# Antibody Recognition of a Charged Surface on an Lrp/AsnC-Family Regulator

The target was an Lrp/AsnC-family transcriptional regulator from the TACK group of archaea; proteins of this family bind DNA and control transcription. The site posed a problem of mixed chemistry. Basic residues (K80, K82, R119, R120) lay among acidic ones (D76, D83, E110, E122), while L84, P85, A86, V87 and M117 offered small greasy patches between them. A binder had to pair its charges correctly, use the exposed backbone, and still find something to pack against.

Target sequence: MDEVDKKLLELLKHDARLSFVELGSRVGLSEAAVRRRVKRLQETGIIKRFTIDIEVGQAASALTLIAVAPSVPTSDVSAKIKDLPAVHRVYEITGQYDIAALITGTNIAEVNASIDMIRRSEGVATTNTIIILREIT

The starting antibody met the site with both chains. Heavy E57 formed a salt bridge with target K82, light R92 paired with D76, and light K31 paired with E122. Heavy K52 and K105 hydrogen-bonded to target backbone. Residues are numbered sequentially along each chain, not by an antibody scheme.

Starting sequence: VH: QVQLVQSGAEVKKPGASVKVSCKASGYTFTLYNMHWVRQAPGQGLEWMGWIKPANGETNYAQKFQGRVTMTRDTSISTAYMELSRLRSDDTAVYYCARFFFNYGKDGVEASVYWGQGTLVTVSS VL: DIQMTQSPSSLSASVGDRVTITCRASQSVSKFLNWYQQKPGKAPKLLIYAASKLQSGVPSRFSGSGSGTDFTLTISSLQPEDFATYYCQQFRSYPGTFGQGTKVEIK

Modelled complex:
């Protein structure tokens, strides 16, 4: 991945609707050259997908902090937590807790179901769940 | 009782797209991820990806990146898998499956439910 | 991707024989390994999960062992209904890869 690819990724992170022509004008490449580079970035998995970030009323979010039992590898627990239905992001962290899970569901009942599944998971010693009232963007 | 009912068999030409549906019943659709697995004639099983019905997040096998799109409609408890730019080697039975494995403190819980499979034939 | 290699690819055995199928992962999958049975024209059926746990309703002649990279499915006394293809699957990370399968034929 060269400096042109890094610039393309930065531009796309800001506005993924930029056309290949517009991207080319900003990085000094033809449309075809940009298209080939973006295709390669997708094929190699550097660009996972194009999606949107939306604000939907009635959605519910929580941040659950998880302490893992000393005898269980944290990576085993985090791998399974990521599989849970409303879990959006999983972070392995330092400090009092070992894992932070960002949970986003269509309503609080779905969020609560995922929290319950986390508490019942092997290797989870304790949890502390923080309901997110508002995201400031 | 958990059931996964898939759409019927399809015949497609190379270059076309196919969209297979999987209607779930007997459980709360948004509480479990939905997986897609295919099997070419006489071949083994190949995992394609999953979708989290609660938030729409997906994870695709790298082989299918750029060609597969998994979606869902929570109002009718239905998952969809769309595969584009079909080739003859995409001829396979496509399964939806609900995989759940929970290694809980009070015991281990596992459940796996498969749809009946959807044969997609890609031929010229 | 974690590759799963099954051995053997096929075997023939008599009713009553002890059958052993192995599965090797290209990197550790801890205990996150499943075994499935598939009969022609049917969806796969879960036999063993977490390497060694027997699924409800599966006969006790089926057992699994192993952890990390090397896993074994054992059928202690082969029955006529055990004619099928068997697959391992790692479920530690995605893609949740399957072994290529082992076809068990009854003599």

All structures and binding effects described here were computed, and none has been tested by experiment.

## 1. Heavy N55I with light G96V

The first mutant combined heavy N55I, in CDR-H2, with light G96V, in CDR-L3. It was predicted to bind far better than the starting design and became the template. N55 had made only loose contact with the segment from P85 to H88 and with T104, whereas I55 packed against H88 and T104. A likely reason is that a greasy side chain suited this spot better than a polar amide. Light residue 96 had no steady target contact before or after, so the contacts gave V96 no visible role, though the two mutations were not separated.

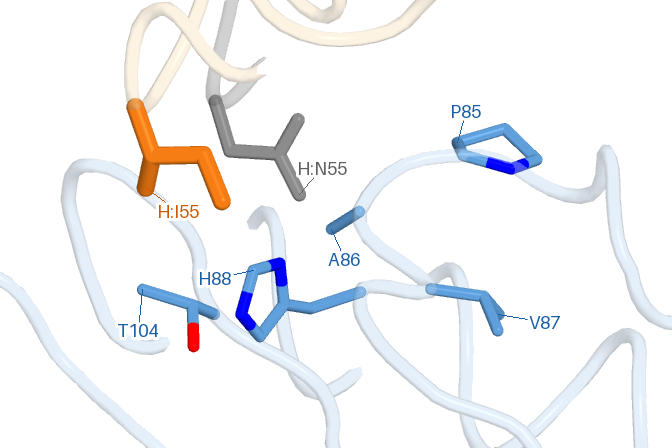
Heavy N55I, with the old side chain in gray, the new one in orange, and target residues P85, A86, V87, H88 and T104 in blue. These views use one predicted model apiece and draw its polar contacts as dashes; the text follows the consensus of the predictions, so the two can differ.

## 2. Heavy L31S with light F91H

The second mutant carried heavy L31S, in CDR-H1, and light F91H, in CDR-L3. Predicted binding was stronger, and the mutant became the template. L31 had packed on P85 and E110, and S31 kept only a faint contact with P85. F91 had packed on D83 while its backbone hydrogen-bonded to K82. H91 made its backbone hydrogen bond to K80 instead and added a side-chain hydrogen bond to the same lysine. The polar ring may have suited this charged neighborhood better than phenylalanine, but the gain belonged to the pair.

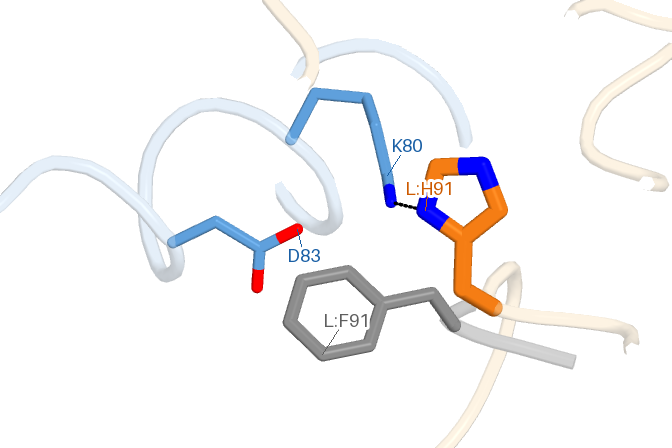
Light F91H beside target residues K80 and D83.

## 3. Heavy A54L with heavy N102Y

Here heavy A54L, in CDR-H2, was joined by heavy N102Y, in CDR-H3. The pair was computed to be favorable, and this mutant became the template. A54 had made slight contacts near P85, T106 and E110; L54 packed on A86 and E110. N102 had no steady partner, while Y102 packed on M117 and R120 and hydrogen-bonded to the backbone of M117, R120 and S121. Greater side-chain size at both positions probably helped, in proportions that cannot be assigned.

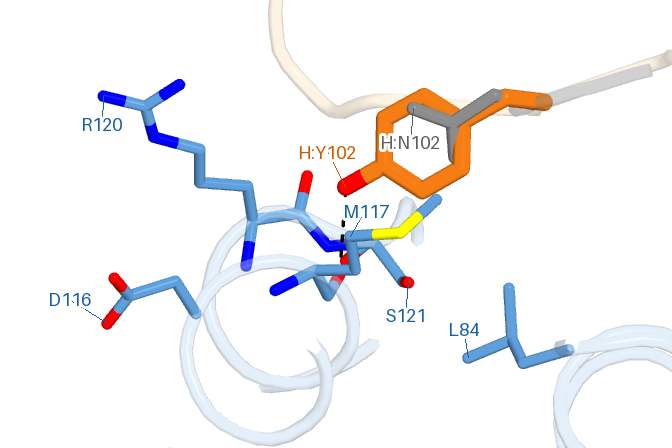
Heavy N102Y with target residues L84, D116, M117, R120 and S121.

## 4. Heavy Y102N with light R92N

This mutant returned heavy 102 to asparagine and introduced light R92N in CDR-L3. It was predicted to bind worse, so the template stayed. N102 kept little more than a brush with M117, losing the tyrosine's packing and hydrogen bonds. R92 had formed a salt bridge with D76 and a hydrogen bond to S75; N92 made neither. Asparagine is shorter than either residue it replaced and carries no charge to answer D76, which plausibly explains the loss, although the two effects remained entangled.

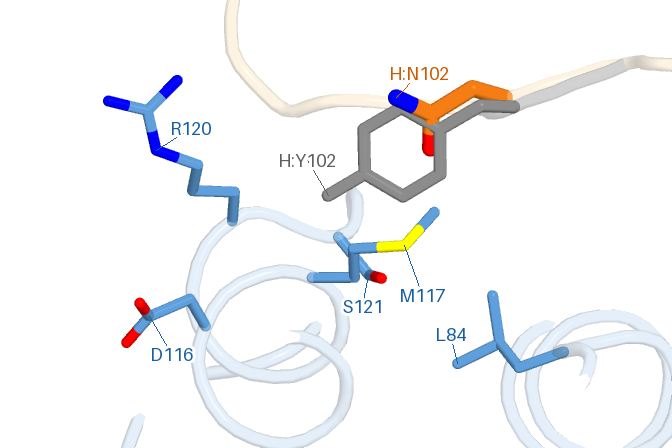
Heavy Y102N with target residues L84, D116, M117, R120 and S121.

## 5. Heavy Y103K with light K31R

Heavy Y103K, in CDR-H3, was paired with light K31R, in CDR-L1. The mutant was predicted to weaken binding greatly, and the template was retained. Y103 had packed on K80 and shared a backbone-to-backbone hydrogen bond with E122. In the mutant the whole binder shifted, and K103 took up contacts with R119, R120 and V124 like those K105 had made. R31 lost the salt bridge that K31 had formed with E122, even though both side chains are positive, so that loss may have followed from the shift rather than from the arginine itself.

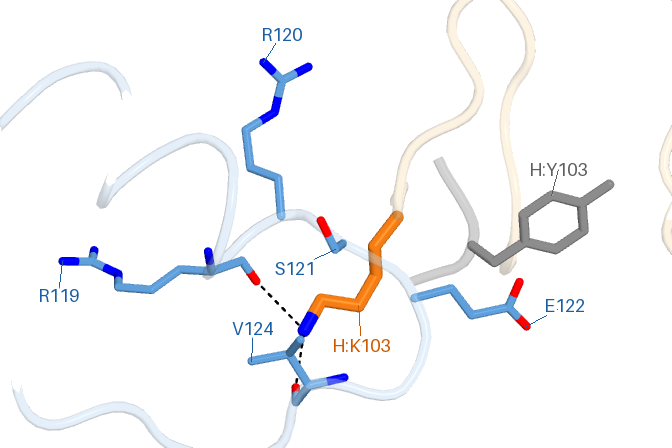
Heavy Y103K, with the old binder laid onto the new pose, near target residues R119, R120, S121, E122 and V124.

## 6. Heavy T58S with heavy G104A

Two small changes were made together: heavy T58S, in CDR-H2, and heavy G104A, in CDR-H3. Predicted binding was essentially unchanged, and the template stood. T58 had no steady target contact, and S58 only came near R49. Residue 104 lay loosely against R120, S121 and E122 as either glycine or alanine. Y102 lost its hydrogen bonds to the backbone of R120 and S121 without a visible penalty, which suggests that those bonds were not decisive.

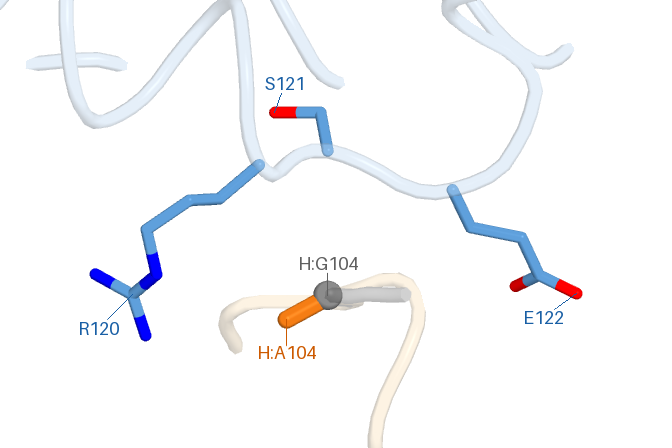
Heavy G104A with target residues R120, S121 and E122.

## 7. Heavy E57H with light R92N

Heavy E57H, in CDR-H2, was tested alongside light R92N. This mutant was computed to be unfavorable, leaving the template in place. E57 had held K82 in a salt bridge and had both packed on and hydrogen-bonded to H88; H57 turned to R49 instead. N92 again lacked the arginine's salt bridge with D76 and its hydrogen bond to S75. Loss of negative charge facing K82 and of positive charge facing D76 could each have contributed.

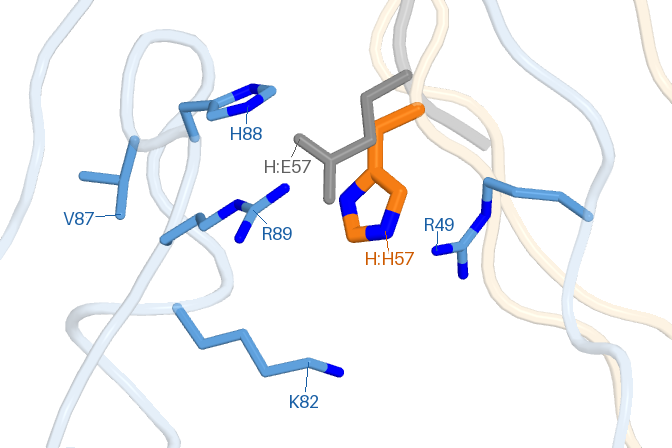
Heavy E57H with target residues R49, K82, V87, H88 and R89.

## 8. Heavy F100D with heavy G104S

Both mutations, heavy F100D and heavy G104S, fell in CDR-H3. The mutant was predicted to bind about as well as the template, which was kept. F100 had packed on M117, and D100 had no steady contact. S104 touched R120, S121 and E122 as lightly as glycine had. The contacts do not show why losing the phenylalanine cost so little.

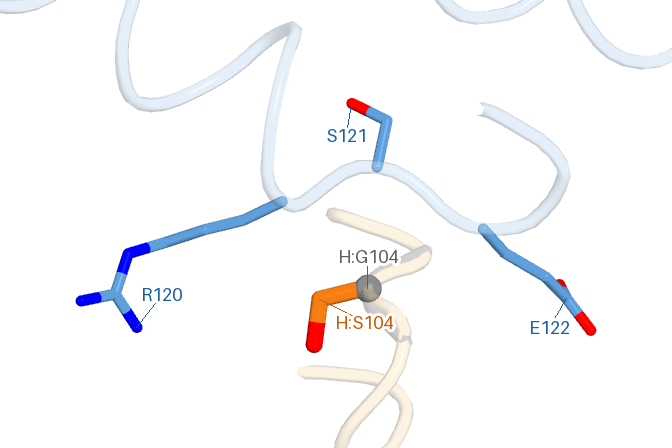
Heavy G104S with target residues R120, S121 and E122.

## 9. Heavy G104Q with light Y94R

Heavy G104Q was combined with light Y94R, in CDR-L3. No clear change in binding was predicted, and the template remained. Q104 gained a hydrogen bond to R120. Y94 had hydrogen-bonded to D83, but R94 lost that bond and sat near the like-charged K82. A gain on one chain may have offset a loss on the other, though this pairing could not show it.

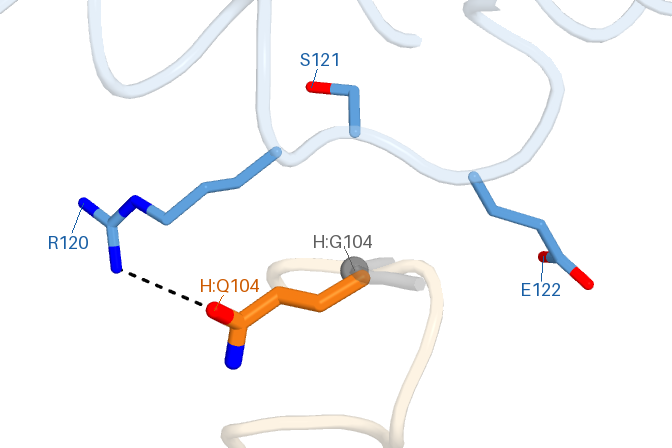
Heavy G104Q with target residues R120, S121 and E122.

## 10. Heavy Y102V with heavy K105Q

Two CDR-H3 mutations, heavy Y102V and heavy K105Q, were made together. Predicted binding was weaker, and the template held. V102 only grazed M117, without the tyrosine's hydrogen bonds or its packing on R120. Q105 kept nearly all of the lysine's contacts, including hydrogen bonds to the backbone of R119 and V124, and added one to that of S121. The contacts therefore point toward the smaller residue at 102 as the likelier cause, without proving it.

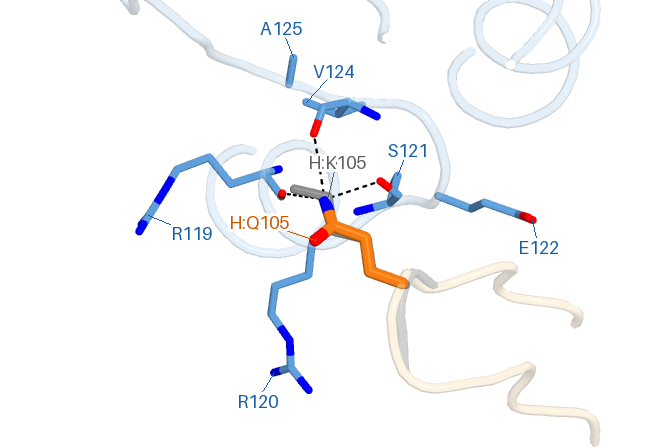
Heavy K105Q with target residues R119, R120, S121, E122, V124 and A125.

## 11. Heavy W50Y with light R92H

Heavy W50Y, in CDR-H2, accompanied light R92H. The combination was predicted to be neutral, and the template was unchanged. W50 had only skimmed K82, while Y50 hydrogen-bonded to it. H92 gave up the salt bridge and the contacts with S75 but kept a hydrogen bond to D76. That retained polar link may be why histidine was tolerated here, unless Y50 compensated for it.

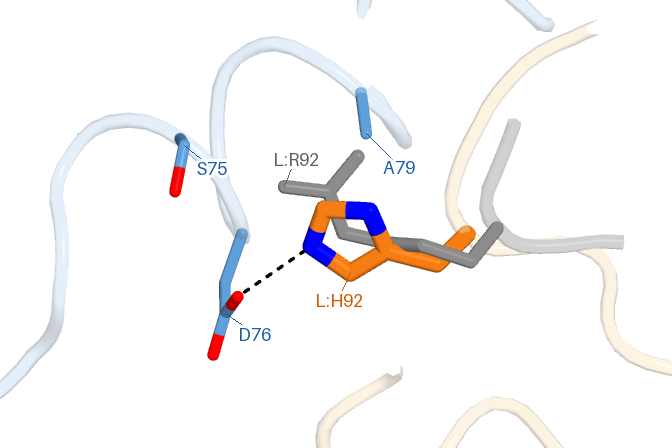
Light R92H with target residues S75, D76 and A79.

## 12. Heavy S31N with heavy L54F

Heavy S31N and heavy L54F altered CDR-H1 and CDR-H2. Binding was computed to be about equal to the template's, so the template was not replaced. N31 stayed as lightly placed near P85 as S31 had been. L54 had packed on A86 and E110, whereas F54 packed on G105 and T106. Both are large and hydrophobic, which may be what mattered at this position.

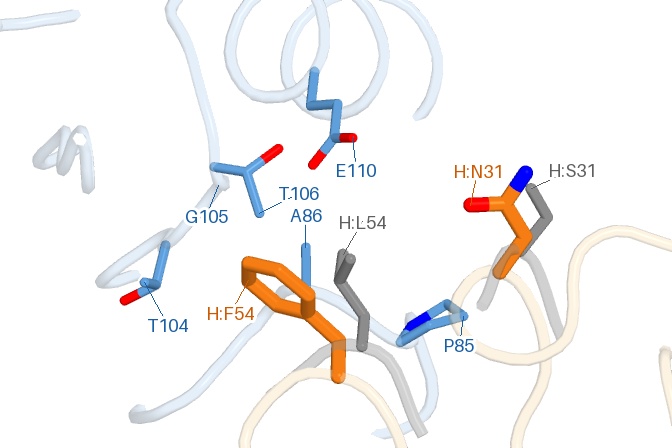
Heavy L54F and heavy S31N with target residues P85, A86, T104, G105, T106 and E110.

## 13. Heavy E57D with light H91Q

Heavy E57D was joined by light H91Q. The mutant was predicted to perform on a par with the template, which stayed. D57 kept the hydrogen bond to H88 but lost the salt bridge with K82, perhaps because aspartate is shorter. Q91 kept the backbone hydrogen bond to K80 but not the side-chain one. Neither lost contact appeared indispensable in this pairing.

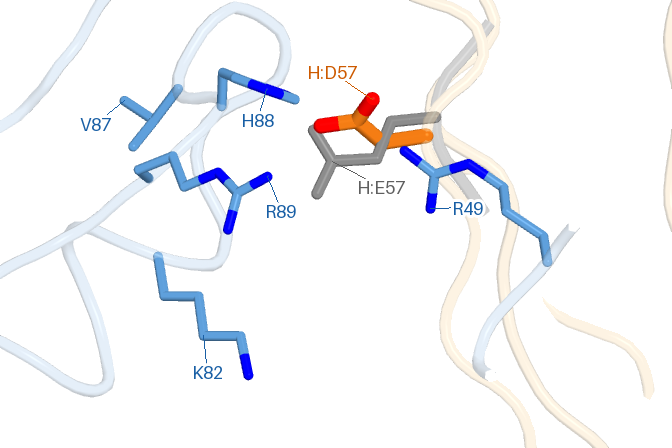
Heavy E57D with target residues R49, K82, V87, H88 and R89.

## 14. Heavy I55P with heavy K105G

The last mutant joined heavy I55P, in CDR-H2, to heavy K105G, in CDR-H3. It was predicted to weaken binding, and the template was retained. I55 had packed on A86, H88 and T104, while P55 only brushed H88. G105 kept the backbone-to-backbone hydrogen bond with R120 but, having no side chain, lost the lysine's hydrogen bonds to the backbone of R119 and V124. Either loss could account for the result.

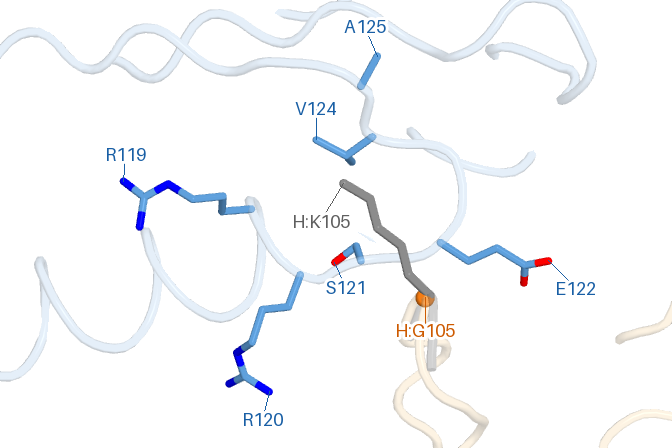
Heavy K105G with target residues R119, R120, S121, E122, V124 and A125.

## The final design

The best design by prediction was the mutant from the third trial, carrying heavy L31S, A54L, N55I and N102Y with light F91H and G96V. It was predicted to bind far better than the starting antibody.

Final sequence: VH: QVQLVQSGAEVKKPGASVKVSCKASGYTFTSYNMHWVRQAPGQGLEWMGWIKPLIGETNYAQKFQGRVTMTRDTSISTAYMELSRLRSDDTAVYYCARFFFYYGKDGVEASVYWGQGTLVTVSS VL: DIQMTQSPSSLSASVGDRVTITCRASQSVSKFLNWYQQKPGKAPKLLIYAASKLQSGVPSRFSGSGSGTDFTLTISSLQPEDFATYYCQQHRSYPVTFGQGTKVEIK

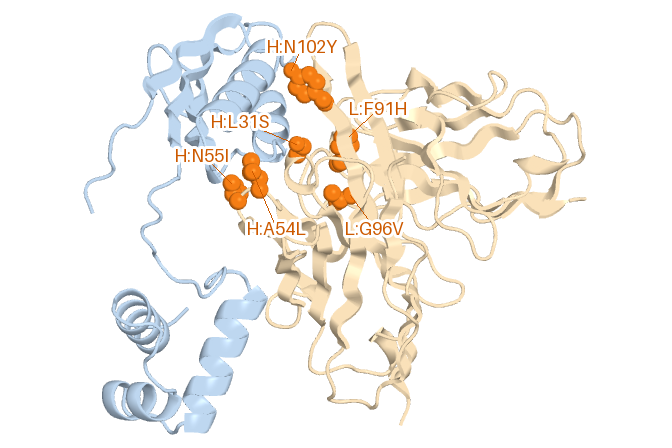
The whole final complex, with the target in pale blue, the binder in pale orange, and side chains that differ from the start as orange spheres.

## What this target wants from a binder

On heavy CDR-H2, the predictions favor hydrophobic side chains at 54 and 55, against A86, H88 and the T104 region. Leucine and phenylalanine seemed interchangeable at 54; at 55, isoleucine was favored over asparagine, and proline is best avoided. An acidic residue at 57 suits K82 and H88, with aspartate apparently tolerated and histidine suspect.

On CDR-H3, the predictions favor a large aromatic at 102, against M117 and R120; both mutants that replaced Y102 with a smaller residue were predicted to be worse. Y103 is best kept, since the lysine mutant came with a shifted pose, though light K31R was also present. Position 105 wants a side chain long enough to reach the backbone of R119 and V124: glutamine preserved those contacts, and glycine did not. Position 104 appeared permissive.

On the light chain, position 92 should offer D76 a positive or at least hydrogen-bonding partner. Arginine did so and histidine may suffice, but asparagine appeared in two weaker mutants. A polar residue at 91 suits K80. Because every mutant carried two mutations, these preferences are inferences from pairs, not measured contributions of single residues.